# Nanobody mutations at the interface with a TorF family putative porin

The target was a TorF family putative porin from an unclassified Phenylobacterium.

Target sequence: MKLKSPAPPCGLLLALAAGLLPTGVQAQSSRGGLFSSVWLTSDYRYQGVSSSDGNPALQAYVHWWRPDGFYAGLFATQVDFDDPGDTSYELDLYGGKTFDLKDGKTRLTLEAMFTAFPNEHVWGPTYNFVQFKAAARRAEGPWALTAATSFVPEASYGSGEAWRLEGEAAYALRPALTLKAGVGRRWIEHGHDRTYWNLGAVATWKKLSFELRYEDTDLGPAQCGFTDWCDPGLIGTLRVDLPPLM

Starting nanobody, numbered sequentially like the target: QVQLVESGGGLVQAGGSLRLSCAVSGRTFSSYTMGWFRQAPGKEREFVAGINWDTGITYVADSAKGRFTISRDNAKNSVYLQMDSLKPEDTALYYCAAVVTFLETINPDPDAYDYWGQGTQVTVSS

Backbone model:
């Protein structure tokens, strides 16, 4: 099983890499913000497929943002590809910009992300890759709908070009309870195209949240090297938002 | 540091309207939840309405549903509470509050909020 289901986070990490270069913008510590969060998930899934061999993963998220909509951030997670080199963690460095339309209801986002596996020791091409994403989100009362498209010039492990189209709906059933549903499709040059979907709920209490999420794909066992990584999963995630430094 | 400043309170007759504003200064957040809470004398602070800044999702408490509307102005880094069809029962000190979160939820628990304004008084006469 040469398990080439590398699984950088898909998704919805919207953050800014502009921090790699000092901007010419007047630095003002009170004009932007820094946010961090720690997560424990029962199964790290990337586009419906496990990237932790069905095991729990500790995850962390650091996000820097500016009033003008530029942002940058870092996501780190444990991974387990059952590969000979025992690749064990992933770092995503991302950056982008949000644009809020005049209607007060629509947000557009452009993002670039670099996904790295610093301790990979693979026999073939690197797992690392770059992704470009464009998204639109519209909110109407308790509803939010998101559509996103992504392009990967060279997907993980030499898999060639990939394109992705995703949609998500969120509904605030109660203030501390949000229902979510998502669907996406990935086309990839050297590999298996996939359709994936999920359905879940997020409940919040103080600084804690718990998400219960069902995930599935249209991939069968042969397309996952006869692993159970593509099997339907019921996934629990506990999240703790850390206080702002000031 | 983040500071929240409410304004727009006052005295109004029943059936009237007011618009409260909450200006956020110091820092702006790309992903946070803001809420309006109110406290009448001798009562606990209660949730009125909330907005998730990232998603734009809003929620209005049952006691104010259909009468109050929450909105935002990103350019002014401000949140508004439009209060229509006011009743004497709406008399209270109104606070805005904020918390930075990656979640797409709106939190009705005042203990979840890190930043609070000083409050603005709304008084509705019969």
């Amino acid at each position: 099983m040469k398990l080439k289901s590398p699984a950088p986070p898909c998704g919805l990490l919207l953050a800014l890499a502009a921090g790699l270069l000092p901007t010419g913008v007047q630095a003002q510590s009170s004009r932007g913000g820094l946010f961090s969060s720690v997560w424990l998930t029962s199964d790290y899934r990337y586009q419906g497929v496990s990237s932790s061999d069905g095991n729990p993963a500790l995850q962390a998220y650091v996000h820097w943002w500016r009033p003008d909509g530029f942002y940058a951030g870092l996501f780190a997670t444990q991974v387990d590809f059952d590969d000979p080199g025992d690749t064990s963690y992933e770092l995503d460095l991302y950056g982008g910009k949000t644009f809020d339309l005049k209607d007060g209801k629509t947000r557009l986002t452009l993002e670039a992300m670099f996904t790295a596996f610093p301790n990979e020791h693979v026999w073939g091409p690197t797992y690392n890759f770059v992704q470009f994403k464009a998204a639109a989100r519209r909110a109407e009362g308790p509803w939010a709908l998101t559509a996103a498209t992504s392009f990967v010039p060279e997907a993980s492990y030499g898999s060639g070009e990939a394109w992705r189209l995703e949609g998500e709906a969120a509904y605030a059933l109660r203030p501390a309870l949000t229902l979510k549903a998502g669907v996406g499709r990935r086309w990839i040059e050297h590999g298996h195209d996939r359709t994936y979907w999920n359905l879940g709920a997020v409940a919040t209490w103080k600084k804690l949240s718990f998400e219960l999420r069902y995930e599935d794909t249209d991939l069968g066992p042969a397309q996952c090297g006869f692993t159970d990584w593509c099997d339907p999963g019921l996934i629990g995630t506990l999240r703790v938002d850390l206080p702002p430094l000031m | 540091q983040v500071q929240l400043v409410e304004s727009g309170g006052g005295l109004v007759q029943a059936g009237g309207s007011l618009r409260l504003s909450c200006a956020v200064s110091g820092r702006t957040f790309s992903s946070y939840t803001m809420g309006w809470f109110r406290q009448a004398p001798g009562k606990e602070r209660e949730f009125v309405a909330g907005i998730n800044w990232d998603t734009g999702i809003t929620y209005v408490a049952d006691s104010a549903k259909g009468r109050f509307t929450i909105s935002r102005d990103n350019a002014k880094n401000s949140v508004y509470l439009q209060m229509d069809s006011l009743k004497p029962e709406d008399t209270a000190l109104y606070y805005c509050a904020a918390v930075v979160t990656f979640l797409e939820t709106i939190n009705p628990d005042p203990d979840a909020y890190d930043y609070w304004g000083q409050g603005t008084q709304v008084t509705v006469s019969s």

All structures and binding effects were computed, and none was tested experimentally.

## CDR3 at the target's aromatic patch

The binder carrying Phe102→Leu in CDR3 was predicted to bind about as well as the starting design, which remained the reference. Phenylalanine had packed against target Phe35, Tyr61, His63 and Arg239. Leucine retained only the first two, and binder Thr105 lost its hydrogen bond to target Thr204. A smaller hydrophobic side chain apparently sufficed here.

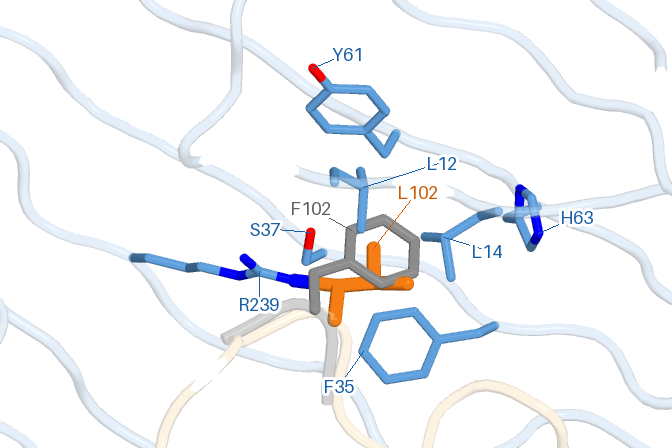
Phe102→Leu near target Phe35, Tyr61, His63 and Arg239, with the old side chain gray, the new one orange and target residues blue. Each close-up shows one of several predicted models, with close polar atoms joined by dashes; a bond that most other predictions lack is treated as absent in the text.

## CDR1 and CDR2 from target Trp65 to Ala172

For Ser30→Arg in CDR1 with Thr55→Val in CDR2, the predicted change in binding was a decrease, and both were discarded. Arginine kept serine's contact with target Trp65 and added Pro67, but approached target Arg107. Valine only grazed target Arg137, against which threonine had packed. Charge repulsion, looser packing or the renewed loss of binder Thr105's hydrogen bond could have contributed.

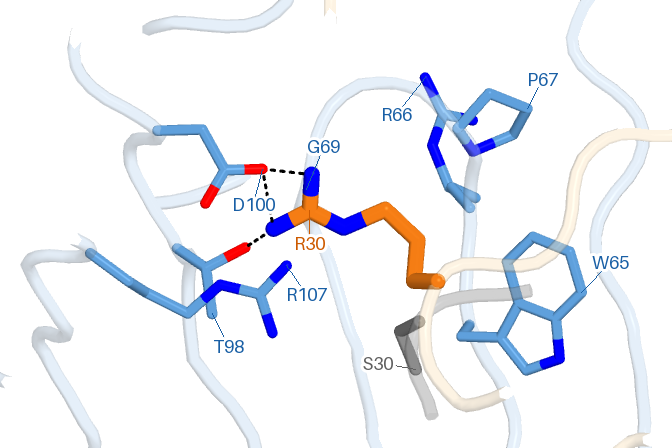
Ser30→Arg near target Trp65, Pro67 and Arg107.

When the binder received Ser31→Leu, Asp54→Phe, Ile57→Met and Asp111→Glu, its predicted affinity rose sharply, and this design became the reference. In a shifted pose, CDR1 Leu31 packed on target Trp65, whereas serine had made no stable contact. CDR2 position 54 traded salt bridges with target Arg107 and Arg137 for packing on Trp65 and a backbone hydrogen bond to Arg137. Binder Met57 kept isoleucine's contacts with target Pro142, Ala144 and Ala170 and also reached Tyr171 and Ala172. CDR3 Glu111 only brushed target Lys206, formerly aspartate's salt-bridge partner. Added hydrophobic burial may have outweighed the lost charge pairs, although no mutation could be credited individually.

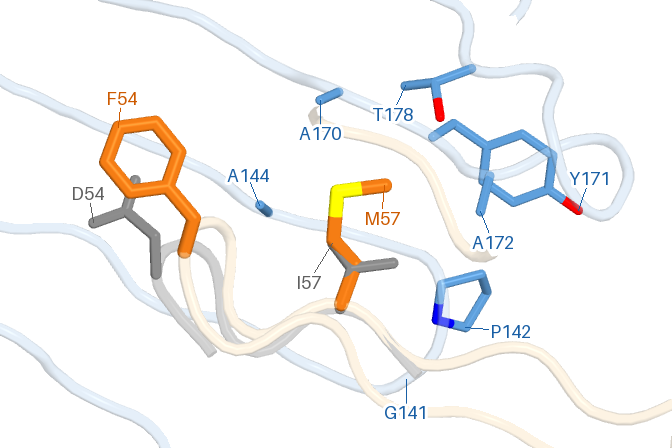
Ile57→Met and Asp54→Phe, with target Pro142, Ala144, Ala170, Tyr171 and Ala172.

According to the model, Met57→Ser with Thr58→Gln probably impaired binding severely, and neither was kept. No reliable pose emerged. In the reference, methionine had covered the largely nonpolar surface around target Ala144 and Ala170, while threonine had hydrogen-bonded to the backbone of target Gly141. Small, polar serine would be expected to cover that surface poorly, but both neighbors changed at once.

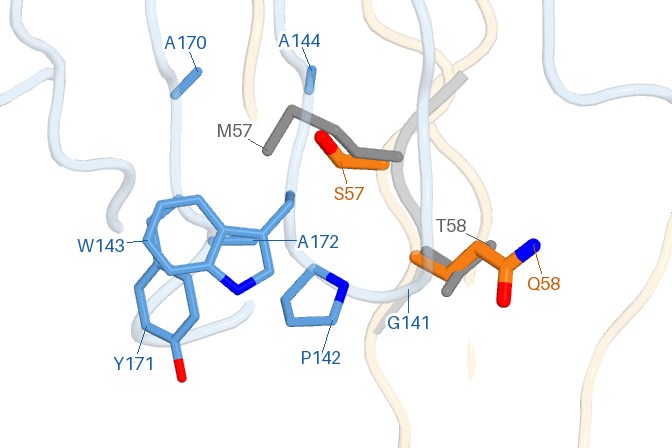
Met57→Ser and Thr58→Gln near target Gly141, Pro142, Ala144 and Ala170.

## Contacts at target Trp65 and the Pro175 loop

With Leu31→Pro in CDR1 and Pro108→Leu in CDR3, the modeled complex seemed more loosely bound, and the reference stood. Binder position 31 still packed on target Trp65, and position 108 on target Pro175. Other CDR3 contacts were both gained and lost, offering no clear explanation. Moving prolines into and out of loops may have altered their preferred shapes.

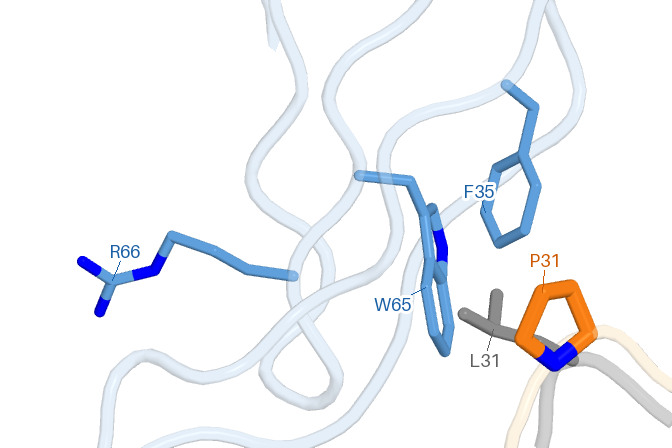
Leu31→Pro near target Phe35, Trp65 and Arg66.

Per the model, Ser30→Gly, Tyr59→Glu, Pro108→Val and Asp109→Glu together lowered affinity greatly, and they were dropped. The binder could not be placed with confidence. Its Ser30 had hydrogen-bonded to the backbone of target Pro67, its Tyr59 had packed on target Arg174 and Pro175, and its Pro108 had also rested on Pro175. Binder Asp109 had lacked a stable contact. Removing two rings from the same target proline was one plausible cause.

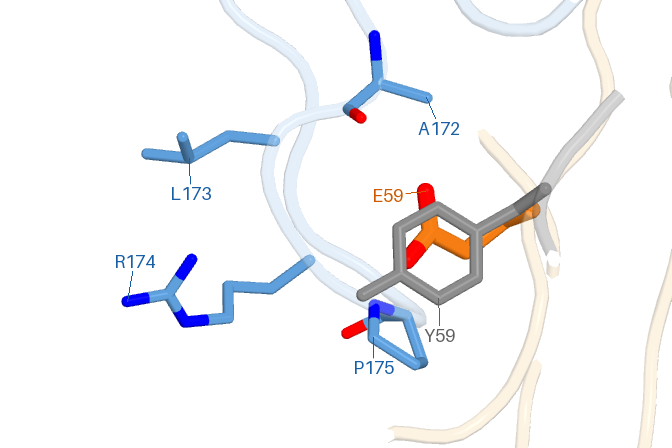
Tyr59→Glu near target Ala172, Arg174 and Pro175.

The binder carrying Met57→Arg, Phe102→Tyr, Glu104→Asp and Pro108→Val was predicted to fall far short of the reference, which was retained. Its pose was again unresolved. Arginine brought a charge to methionine's nonpolar site, and tyrosine added a hydroxyl where phenylalanine had met target Phe35, His63 and Trp65. Aspartate shortened the side chain paired with target Lys180, and valine replaced the proline resting on target Pro175. These effects could not be separated.

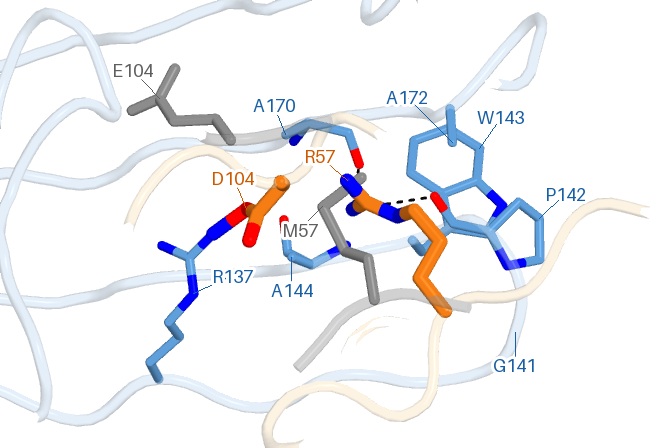
Met57→Arg and Glu104→Asp, with target Arg137, Pro142, Ala144 and Ala170.

For Ile106→Phe in CDR3, the computed change in binding was an increase, making this design the reference. Isoleucine had formed a backbone hydrogen bond with target Ala176. Phenylalanine kept it, added another with Pro175, and packed against target Ala172 and Pro175. Binder Glu104 also gained a backbone hydrogen bond to target Thr178, while binder Leu103 left target Lys207. The gain belonged to this single mutation, probably because the broad ring covered the nonpolar surface and steadied the backbone pairing.

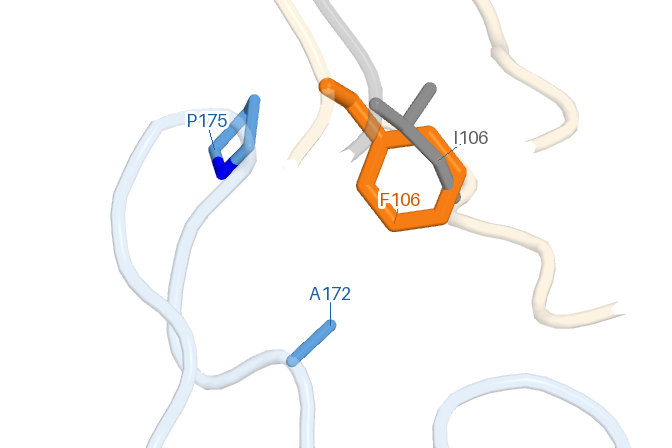
Ile106→Phe beside target Ala172 and Pro175.

## CDR3 at target Lys180 and the neighboring strands

When Thr28→Trp, Leu31→Ile, Thr101→Tyr and Glu104→Tyr were introduced, predicted affinity fell, and none was retained. The pose shifted. Binder Trp28 packed on target Gln28, whereas threonine had only skimmed Gln26, but Ile31 lost leucine's contacts with target Phe35 and Trp65. Binder Tyr101 replaced a hydrogen bond to target Asp241 with packing on Lys207, Asp241 and Leu242. Binder Tyr104 hydrogen-bonded to target Glu168 and packed on Ala170, Thr178 and Lys180, but could not preserve the Lys180 salt bridge. The new contacts apparently did not make up for those lost.

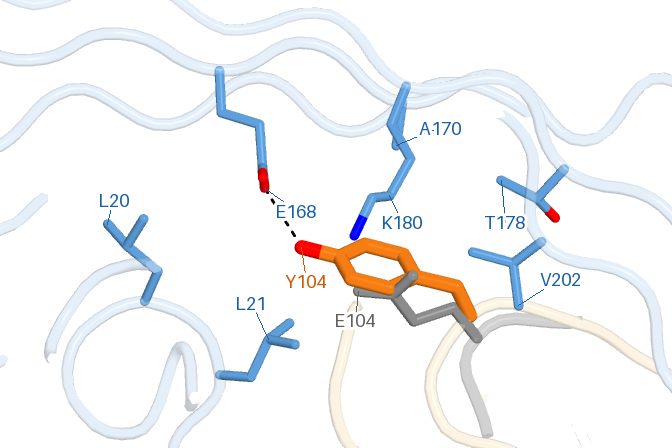
Glu104→Tyr near target Glu168, Ala170, Thr178 and Lys180.

Thr28→Gly, Thr101→Val, Glu104→Tyr and Asn107→Thr were predicted to impair binding greatly, leaving the reference unchanged. Binder positions 28 and 107 touched the target only marginally before and after. Valine lacked the hydroxyl that had bonded to target Asp241, and tyrosine again traded the target Lys180 salt bridge for a bond to Glu168. As the pose shifted, binder Leu31 and Phe54 both left target Trp65, suggesting that the disruption spread beyond the mutated sites.

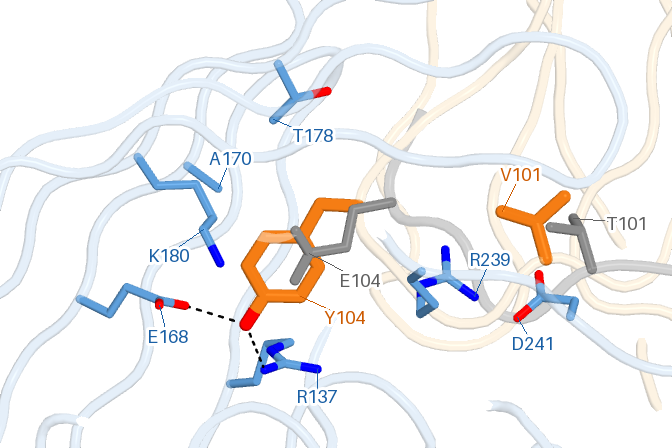
Glu104→Tyr and Thr101→Val near target Glu168, Lys180 and Asp241.

With Phe54→Ser, Thr55→Asn, Met57→Leu and Phe102→Arg, the modeled complex seemed much more loosely bound, and the design was set aside. Binder positions 54 and 55 kept their backbone hydrogen bonds to target Arg137, but serine lost phenylalanine's packing on target Gly19 and Trp65. Leucine reached only target Trp143 and Ala144, covering less than methionine. Arginine still packed on target Phe35 and His63 and formed hydrogen bonds with Tyr61, His63 and Asp241, yet also left Trp65. Polar contacts seemed a poor replacement for the hydrophobic coverage.

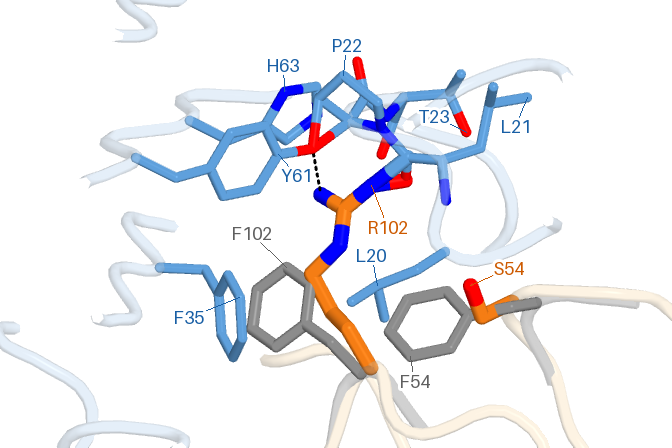
Phe102→Arg and Phe54→Ser, with target Phe35, Tyr61 and His63.

Per the model, Ser30→Arg, Met57→Ile, Phe102→Arg and Leu103→Gly probably reduced affinity steeply, so the reference stood. No dependable pose was obtained. Binder Ser30 had made no lasting contact in this reference, and position 57 reverted to the shorter starting residue. Position 102 again placed a charge at the aromatic patch, while glycine removed the side chain packed on target Thr204 and Arg239 and may have loosened CDR3. No single cause could be assigned.

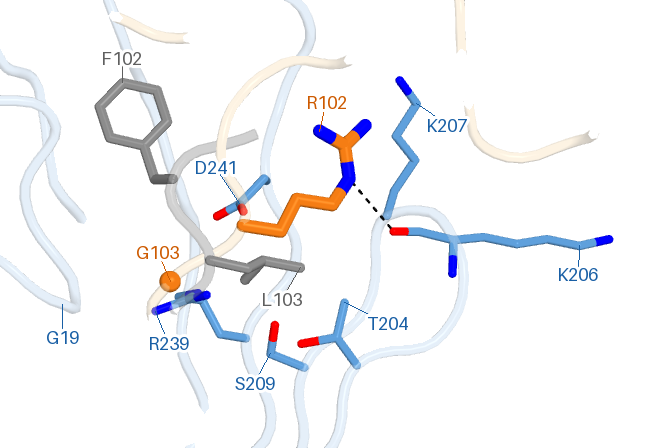
Phe102→Arg and Leu103→Gly near target Thr204, Ser209, Arg239 and Asp241.

## The CDR1 edge and adjoining loops

The binder carrying Arg27→Lys, Phe29→Gly, Gly56→Ile and Glu104→Lys was predicted to underperform the reference and was not carried forward. Binder positions 27 and 29 made little contact before or after. In a shifted pose, Ile56 packed on target Lys105, Thr106, Arg107 and Ala139, where glycine had made only glancing contact nearby, but binder Phe54 lost its bond to target Arg137. Binder Lys104 lost both the salt bridge to target Lys180 and the backbone bond to Thr178. Charge reversal plausibly contributed.

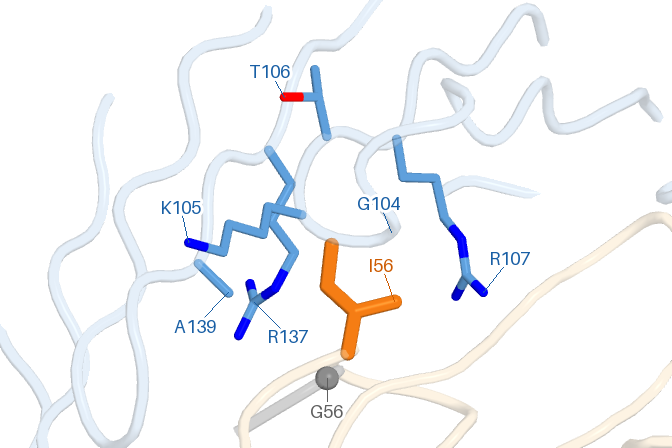
Gly56→Ile near target Lys105, Thr106, Arg107 and Ala139.

For Thr28→Ile with Leu103→Ala, the predicted change in binding was an increase, and both were retained. Isoleucine packed on target Gly32, whereas threonine had only grazed Gln26. Alanine largely gave up leucine's packing on target Thr204 and Arg239. Binder Met57 also withdrew from target Tyr171 and Ala172, and binder Glu104 lost packing on target Lys180 but kept the salt bridge. The new CDR1 contact may have helped, but the contacts did not clearly explain the gain.

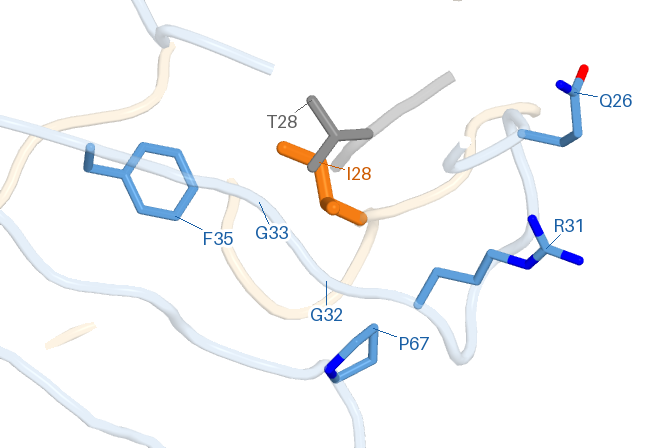
Thr28→Ile near target Gln26, Gly32 and Pro67.

## The overall interface

This last design was the best overall, with a confidently modeled interface and much stronger predicted binding than the start. It carried Thr28→Ile, Ser31→Leu, Asp54→Phe, Ile57→Met, Leu103→Ala, Ile106→Phe and Asp111→Glu.

Final nanobody: QVQLVESGGGLVQAGGSLRLSCAVSGRIFSLYTMGWFRQAPGKEREFVAGINWFTGMTYVADSAKGRFTISRDNAKNSVYLQMDSLKPEDTALYYCAAVVTFAETFNPDPEAYDYWGQGTQVTVSS

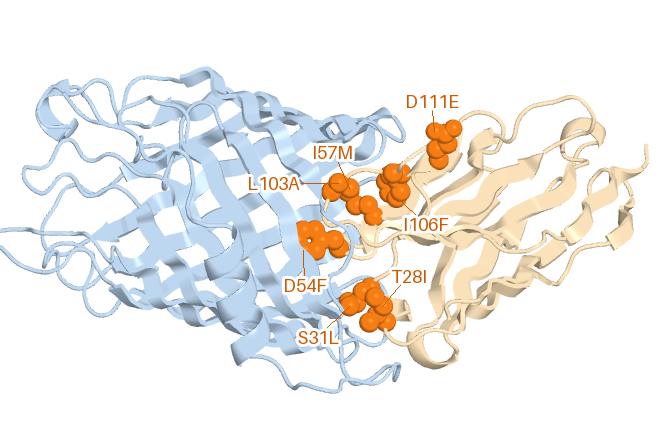
The final complex, with the target pale blue, the binder pale orange and side chains that differ from the start as orange spheres.

The predictions favored hydrophobic coverage of two target regions. Target Phe35, His63 and Trp65 were collectively covered by binder Leu31, Trp53, Phe54 and Phe102, with leucine tolerated at 102 in the starting design. The surface spanning target Pro142, Ala144, Ala170, Ala172 and Pro175 suited a long nonpolar side chain at binder position 57 and rings at 59, 106 and 108. Phe106 was the only improvement isolated by a single mutation. Isoleucine at binder position 28 and a small alanine at 103 were favored as a pair.

The preferred polar contacts joined binder Glu104 to target Lys180, binder Thr101 to target Asp241 and binder Thr105 to target Thr204. Binder Glu111 and Asp114 paired with target Lys206 and Lys207 in the final model, and backbone hydrogen bonds engaged target Arg137, Gly141, Pro175 and Ala176.

The predictions argued against small polar or charged residues at binder position 57, arginine at 30 or 102, and replacing Thr101, Glu104 or Pro108. Each of these was tested only alongside other mutations, so these cautions remained tentative.